# Fitting a nanobody to a helical surface

A helical surface that mixes charges, amides and hydrophobic patches poses a chemical problem: how can a binder cover the greasy parts without stranding the polar ones? Our target is 5-carboxymethyl-2-hydroxymuconate isomerase from Francisellaceae, possibly one domain of it.

Target sequence: MPHIIVEVSQKFDKQIVNNIIQKAQEYLINNLPTKLETFKNRVYVYDSCMVGGLTSEELIHLTIKILSGRRQEHLVNIANQLRSLLAKYLDTISLETKNYTLTLEILELAPAYVN

Starting nanobody: DVQLVESGGGLVQAGGSLRLSCAASGFTFSTSYMYWGRQAPGKGREWVSGILGLSGSTAYASSVKGRFTISRDNAKNTLYLQMNNLKPEDTALYYCVKEEYYFSSDDYDSPLDDYWGQGTQVTVSS

Predicted complex (target, then binder):
């Protein structure tokens, strides 16, 4: 029951943002026991951002929520590797927005999660 | 072993069209992110367009958006690039590329380099 949530500004092209979600989804399908049809993904577009006190730095943040039951060190490895693959993708496509920070976290869905 | 063989390049007048093909083997094509890169004379490599394996979702460099269309045929293990309204600045060696998502054994945060074909030349005359 993964949820992929991306927070970005309007400066990022919508197709590229969609591809970030899709690449994260493909990585998770290949590295976790999960199925494509169970994913619930979305984008939130923020109006303003400050990174390290700078308004010139943009933020791309992924929050990925998955069912509990995996070891913490496994989740850390997944988060690190996925962040690295997304950073590689963004470097490959030579974004017009060059001053950005990419962050990612994996959270466990609450015990009171219903589907 | 990963093999990528590009074809369909050639000489074309500005405003013309070409269709590039890439025959892929040695990996599971249908689930792999594939893209076209290009290298103009005296310039670095430039990403042109990519297509996801599972969803088929596409993205394009701003310089080619609206003129180029990437597609794939998973039954034939073939990647395509339809190039319309070609411009002299599109002149380049075009490469079919398969994304590598495995990581170095020495640095688990560093993915290995992508696989690049030999390229097919596209020359657009004015």
């Amino acid at each position: 029951m993964p949820h992929i949530i991306v927070e970005v500004s309007q400066k990022f092209d919508k197709q590229i943002v969609n591809n970030i979600i899709q690449k994260a989804q493909e990585y998770l399908i290949n590295n976790l026991p999960t199925k494509l049809e169970t994913f619930k993904n979305r984008v939130y577009v923020y109006d303003s951002c400050m990174v390290g006190g700078l308004t010139s730095e943009e933020l791309i943040h992924l929050t990925i929520k998955i069912l509990s039951g995996r070891r913490q060190e496994h989740l850390v490895n997944i988060a690190n590797q996925l962040r690295s693959l997304l950073a590689k993708y963004l470097d490959t496509i030579s974004l017009e927005t060059k001053n950005y920070t990419l962050t990612l976290e994996i959270l466990e869905l609450a015990p009171a999660y219903v589907n | 072993d990963v093999q990528l063989v590009e074809s369909g390049g050639g000489l074309v007048q500005a405003g013309g069209s070409l269709r590039l093909s890439c025959a892929a083997s040695g990996f599971t094509f249908s689930t792999s992110y594939m893209y076209w890169g290009r290298q103009a004379p005296g310039k670095g490599r430039e990403w042109v367009s990519g297509i996801l394996g599972l969803s088929g979702s596409t993205a394009y460099a701003s310089s080619v958006k609206g003129r180029f269309t990437i597609s794939r045929d998973n039954a034939k293990n073939t990647l395509y690039l339809q190039m319309n309204n070609l411009k002299p600045e599109d002149t380049a060696l075009y490469y079919c590329v398969k994304e590598e998502y495995y990581f170095s054994s020495d640095d688990y945060d560093s993915p290995l380099d992508d696989y690049w074909g030999q390229g097919t030349q596209v020359t657009v005359s004015s």

Numbering runs sequentially along each chain, without an antibody scheme. All structures and binding effects here are computed, and none is measured in a laboratory. Each candidate mutates the parent, the best nanobody so far.

## Candidate 1

Problem: Does Y33L/Y101S reduce binding?

Solution: Yes, predicted binding falls sharply. In the parent, Y33 in CDR1 rests on target Y89, and Y101 in CDR3 on target L85. Removing both rings may cost too much packing, and the model cannot place the binder confidently.

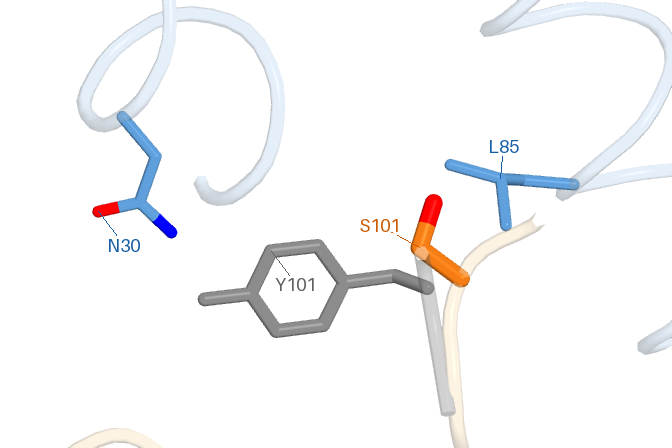
Y101S overlaid on the parent's pose near target N30 and L85, with the old side chain gray, the new orange and target residues blue. Dashes in these pictures mark polar contacts in a single prediction; a bond that most other predictions lack is treated as absent in the text.

## Candidate 2

Problem: What should Y33T/E99Q/Y108S do to target engagement?

Solution: Probably weaken it greatly. Neutral glutamine cannot keep E99's salt bridge to target K23, while threonine offers target Y89 less surface. Y108 only grazes target Q81. With no reliable pose, the cause stays uncertain.

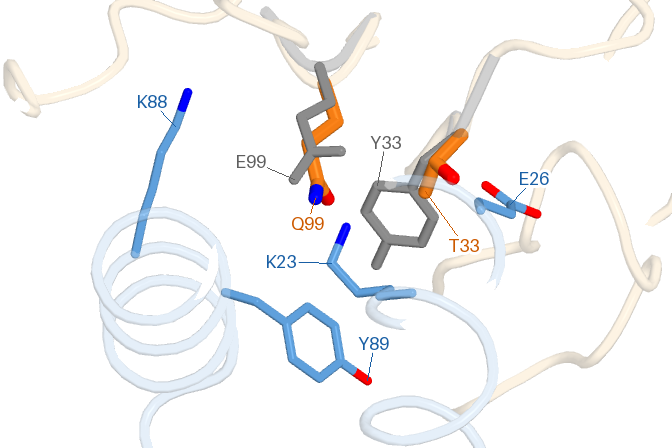
E99Q and Y33T overlaid on the parent's pose near target K23, E26, K88 and Y89.

## Candidate 3

Problem: In brief, what is the expected effect of S57H/D109F?

Solution: It is expected to diminish binding. S57 in CDR2 hydrogen-bonds to target Q15, N18 and N19, and D109 makes a backbone hydrogen bond with target S84. Rings may crowd these polar spots, though no dependable pose confirms it.

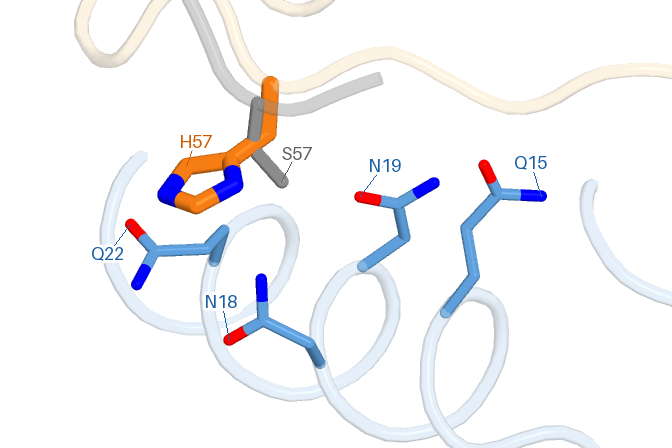
S57H near target Q15, N18, N19 and Q22.

## Candidate 4

Problem: Does Y33R/L54V/S55N hold the target as well as the parent?

Solution: No, its predicted hold is far poorer, and its placement uncertain. Arginine brings charge to the contact with target Y89, perhaps unfavorably. The other mutations alter CDR2, where L54 lies against target E26 and S55 against target Q22.

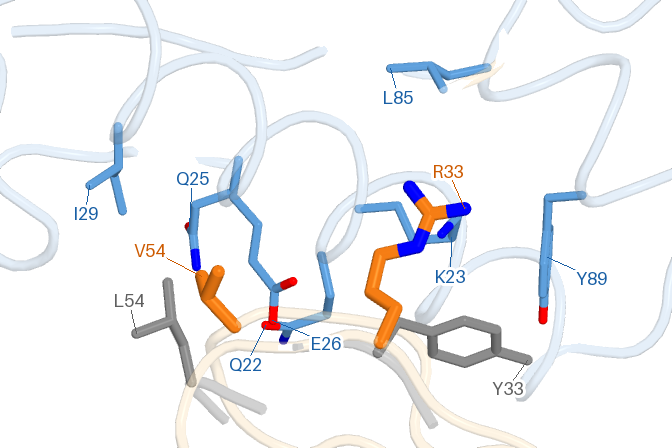
Y33R and L54V overlaid on the parent's pose near target Q22, K23, E26 and Y89.

## Candidate 5

Problem: Would T31A/Y35T/S55Y be a step backward?

Solution: Yes, modelled binding worsens greatly. T31 only brushes target E26, but Y35 covers target T92, which threonine may not reach. Tyrosine also adds bulk beside target Q22. No convincing pose emerges to separate these effects.

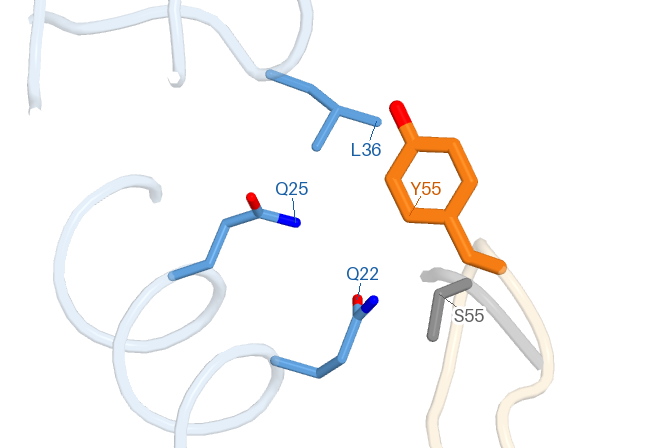
S55Y overlaid on the parent's pose near target Q22, Q25 and L36.

## Candidate 6

Problem: Does T58V/E99D reduce binding?

Solution: Yes, in the prediction, which leaves the pose unsettled. Aspartate keeps E99's charge but may be too short to reach target K23. T58's hydrogen bonds with target Q15 and N19 involve backbone, so valine's effect is harder to read.

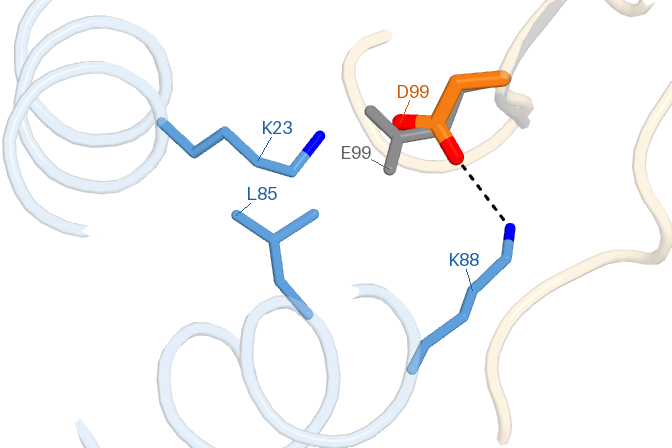
E99D near target K23, L85 and K88.

## Candidate 7

Problem: What follows for target engagement from L54H/E99W?

Solution: Probably much weaker engagement, with no trustworthy pose. Tryptophan cannot form a salt bridge with target K23, and histidine changes the packing against target E26. Every replacement of E99 so far fares poorly, though always alongside other mutations.

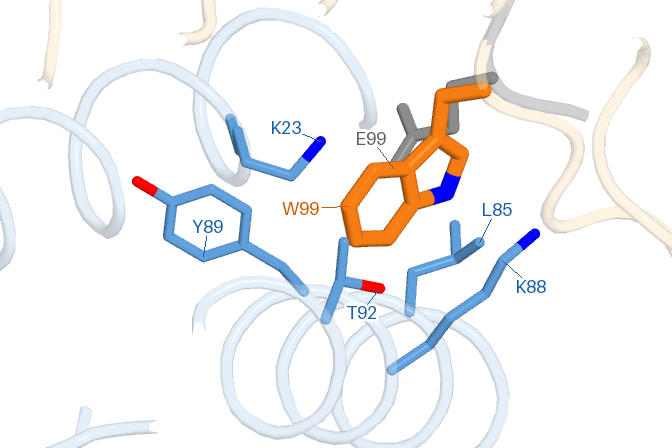
E99W overlaid on the parent's pose near target K23, L85, K88 and Y89.

## Candidate 8

Problem: What effect on binding do we expect from G53W/Y101T?

Solution: We expect a large enhancement, and this becomes the parent. G53 in CDR2 scarcely meets target E26, whereas tryptophan packs against it and makes hydrogen bonds, one involving backbone. An indole suits glutamate, offering a flat face and an NH donor. T101 still touches target L85.

Elsewhere, L54 reaches target L36 and Y108 engages target N77 and N80, while D109 loses its bond to target S84. The two mutations share the credit.

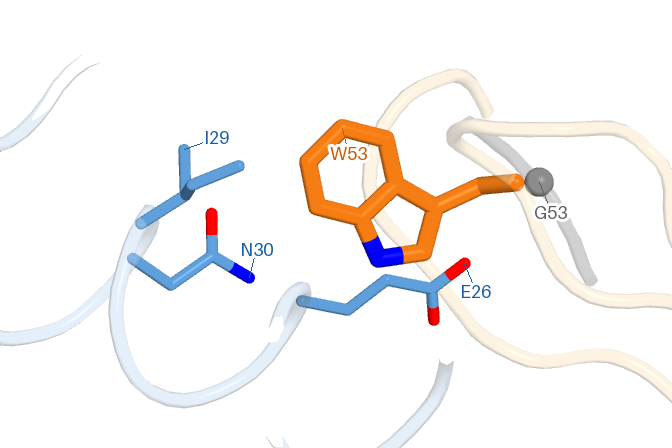
G53W near target E26, I29 and N30.

## Candidate 9

Problem: Does L52F/E100N/S105P hold on as well as its parent?

Solution: Yes, and better by prediction, so all three mutations carry forward. F52 keeps leucine's contacts with target N19, Q22, K23 and E26 and adds Y89, plausibly because a ring spans farther. N100 retains the backbone bond to target K88, and position 105 makes no steady contact either way. L54 gains target I29, although hydrogen bonds to target N19 and N77 disappear.

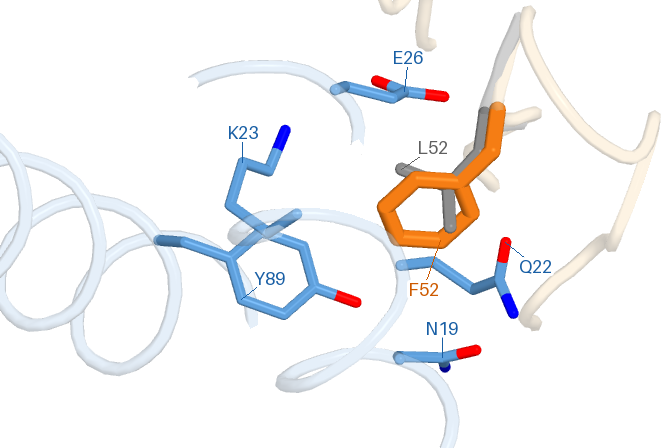
L52F near target N19, Q22, K23, E26 and Y89.

## Candidate 10

Problem: Would F52L/W53G/T101Y set this binder back?

Solution: Yes, predicted binding worsens greatly. L52 loses target Q22 and Y89, and G53 keeps only a backbone bond to target E26. Y101 adds contacts with target Y27 and N30, apparently too little to offset the smaller CDR2 side chains.

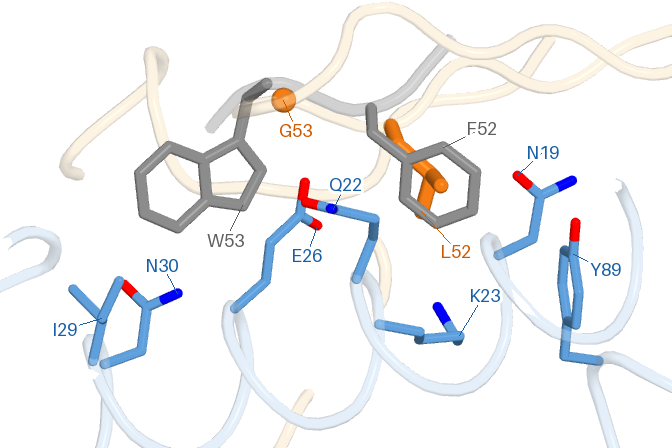
F52L and W53G near target N19, Q22, K23, E26, N30 and Y89.

## Candidate 11

Problem: Does T101I/F103Y reduce binding?

Solution: Yes, the model says so. I101 keeps target L85 and adds Y27. F103 in CDR3 lies across target Q81, S84 and L85, whereas tyrosine keeps only Q81 and hydrogen-bonds to target N77. Its hydroxyl may draw the ring away from useful packing.

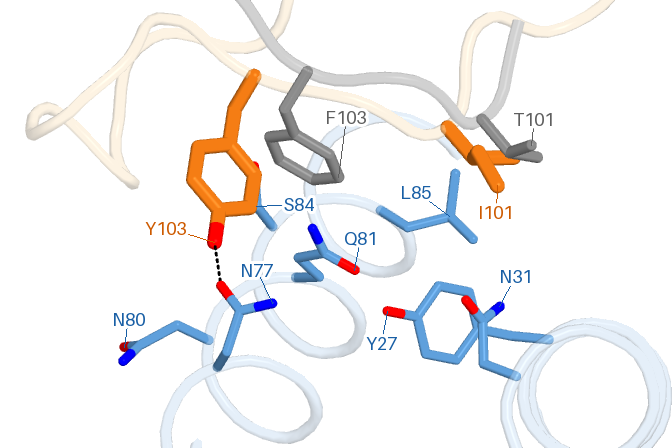
F103Y and T101I near target Y27, N77, Q81, S84 and L85.

## Candidate 12

Problem: How should F103W/D109F/D114E change target engagement?

Solution: It probably weakens. The binder shifts, W103 moves to target N31, H74 and N77, and T101 leaves target L85. Perhaps the indole outgrows phenylalanine's site. F109 finds no steady partner where aspartate had only glancing ones, while E114 preserves the salt bridge to target K88.

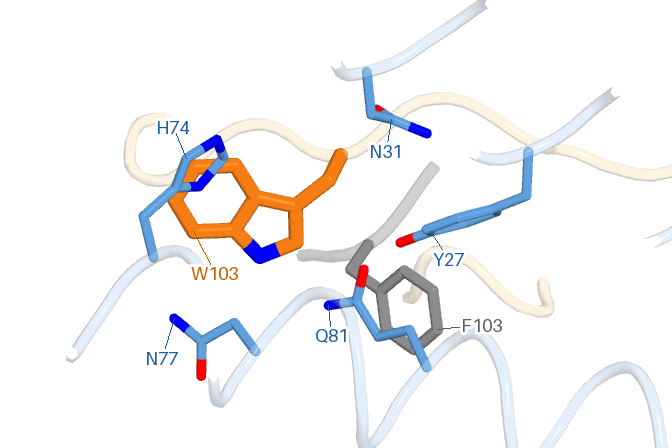
F103W near target N31, H74, N77 and Q81, with the parent overlaid on the new pose.

## Candidate 13

Problem: Briefly, what is expected of W53K/F103L?

Solution: Binding is expected to diminish sharply, and no credible pose remains. Lysine might seem a natural partner for target E26, but it lacks tryptophan's broad face. Leucine likewise offers target Q81, S84 and L85 no ring. Either loss could be responsible.

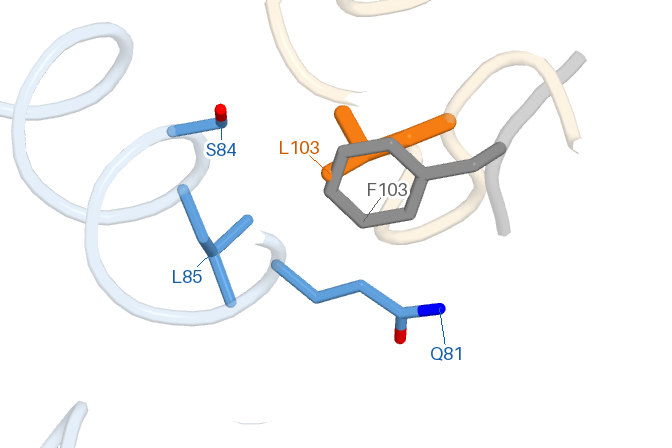
F103L near target Q81, S84 and L85.

## Candidate 14

Problem: Does F52L/T101D keep the parent's grip?

Solution: No, its predicted grip is weaker. L52 gives up target N19 and Y89. D101 loses target L85, as we might expect of a carboxylate beside a hydrophobic side chain. P111 and L112 also release target K88, although F103 now touches it.

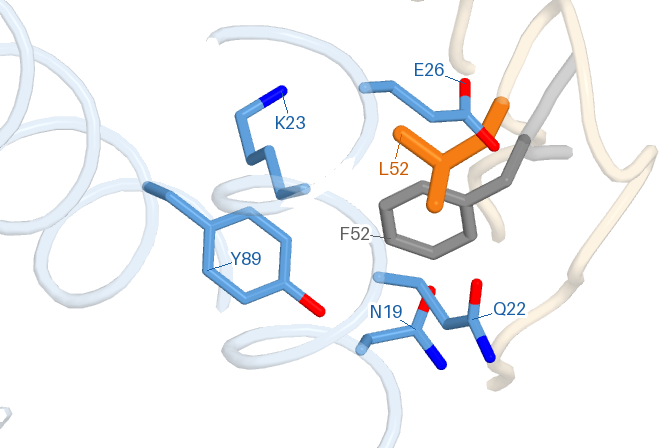
F52L near target N19, Q22, K23, E26 and Y89.

## Candidate 15

Problem: Would Y35A/F52G/Y108M be a step backward?

Solution: Yes, a large one in the model. A35 loses target T92, G52 merely skims target N19 and Q22, and M108 trades target N80 for N77. The binder shifts and W53 leaves target E26, suggesting that the missing rings help seat the interface.

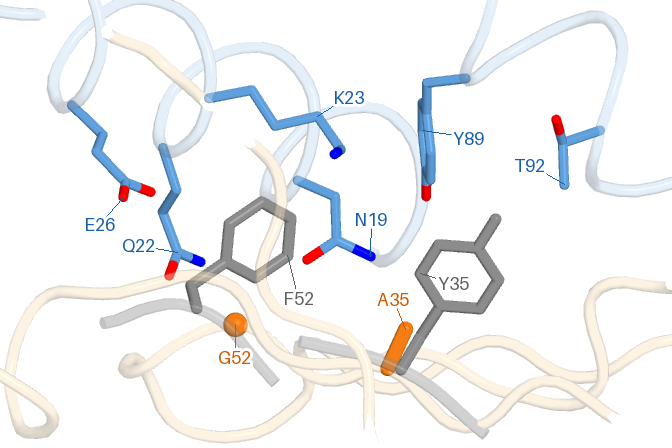
F52G and Y35A near target N19, Q22, K23, E26, Y89 and T92.

## Candidate 16

Problem: Does L54W/D109L/L112Y reduce binding?

Solution: Yes, predicted binding drops steeply and the pose becomes unreliable. L54 nestles among target Q25, E26, I29 and L36, where tryptophan may not fit. D109 has only marginal contacts, and L112 makes a backbone bond with target K88. We cannot isolate one cause.

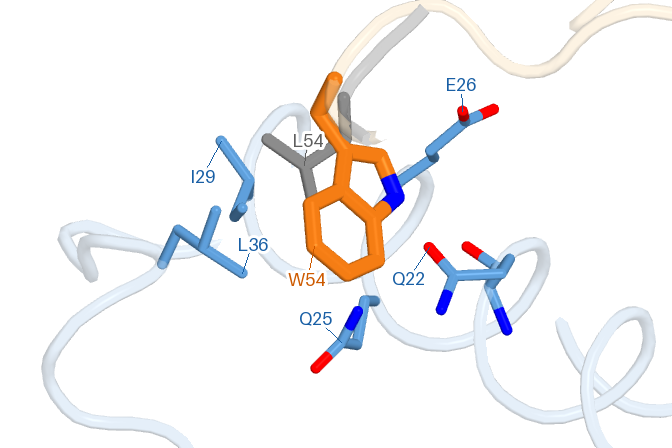
L54W overlaid on the parent's pose near target Q25, E26, I29 and L36.

## Candidate 17

Problem: What should S55F/A59S/P111Q do to target engagement?

Solution: Probably strengthen it, and these mutations are kept. F55 exchanges serine's hydrogen bond with target Q22 for hydrophobic packing on target L36, while S57 takes over bonding to Q22. Position 59 stays peripheral, and Q111 rests on target K88 as proline does. Y33 leaves target Y89, and L112 loses its bond to K88. The new ring may help, but it is never tested alone.

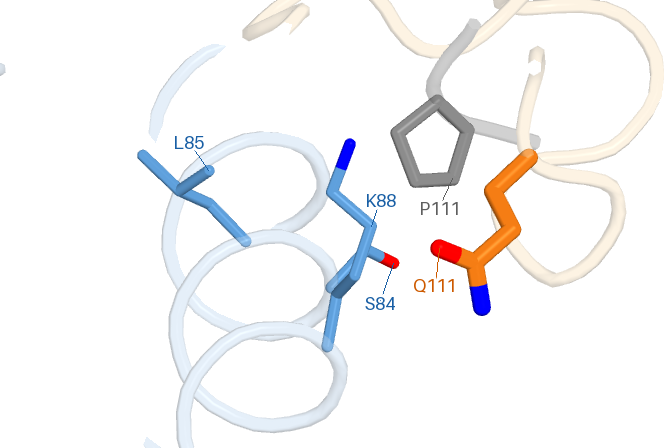
P111Q near target S84, L85 and K88.

## What this target wants from a binder

Candidate 17 is the best overall, with a confidently modelled interface and far better predicted binding than the start. It carries L52F/G53W/S55F/A59S/E100N/Y101T/S105P/P111Q.

Final nanobody: DVQLVESGGGLVQAGGSLRLSCAASGFTFSTSYMYWGRQAPGKGREWVSGIFWLFGSTSYASSVKGRFTISRDNAKNTLYLQMNNLKPEDTALYYCVKENTYFSPDDYDSQLDDYWGQGTQVTVSS

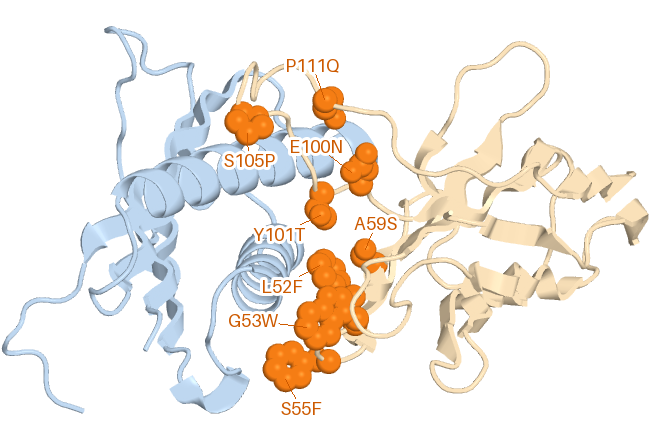
The final complex, with the target pale blue, the binder pale orange and mutated side chains as orange spheres.

Because mutations come in groups, individual preferences are inferences. In CDR2, the predictions favor broad hydrophobic side chains: F52 across target N19, Q22, K23 and E26, W53 packing and hydrogen-bonding at target E26, and L54 and F55 against target L36. Binder Y35 and framework W47 cover target T92.

In CDR3, they favor uncharged T101 beside target L85, F103 over target Q81, S84 and L85, and Y108 along target N77 and N80. Acidic side chains answer the positive charges, with E99, D109 and D114 pairing with target K23, R83 and K88 respectively.

The predictions discourage shrinking the rings at binder positions 35, 52 and 53, replacing E99, L54 or F103 even with close relatives, and placing a negative charge at 101.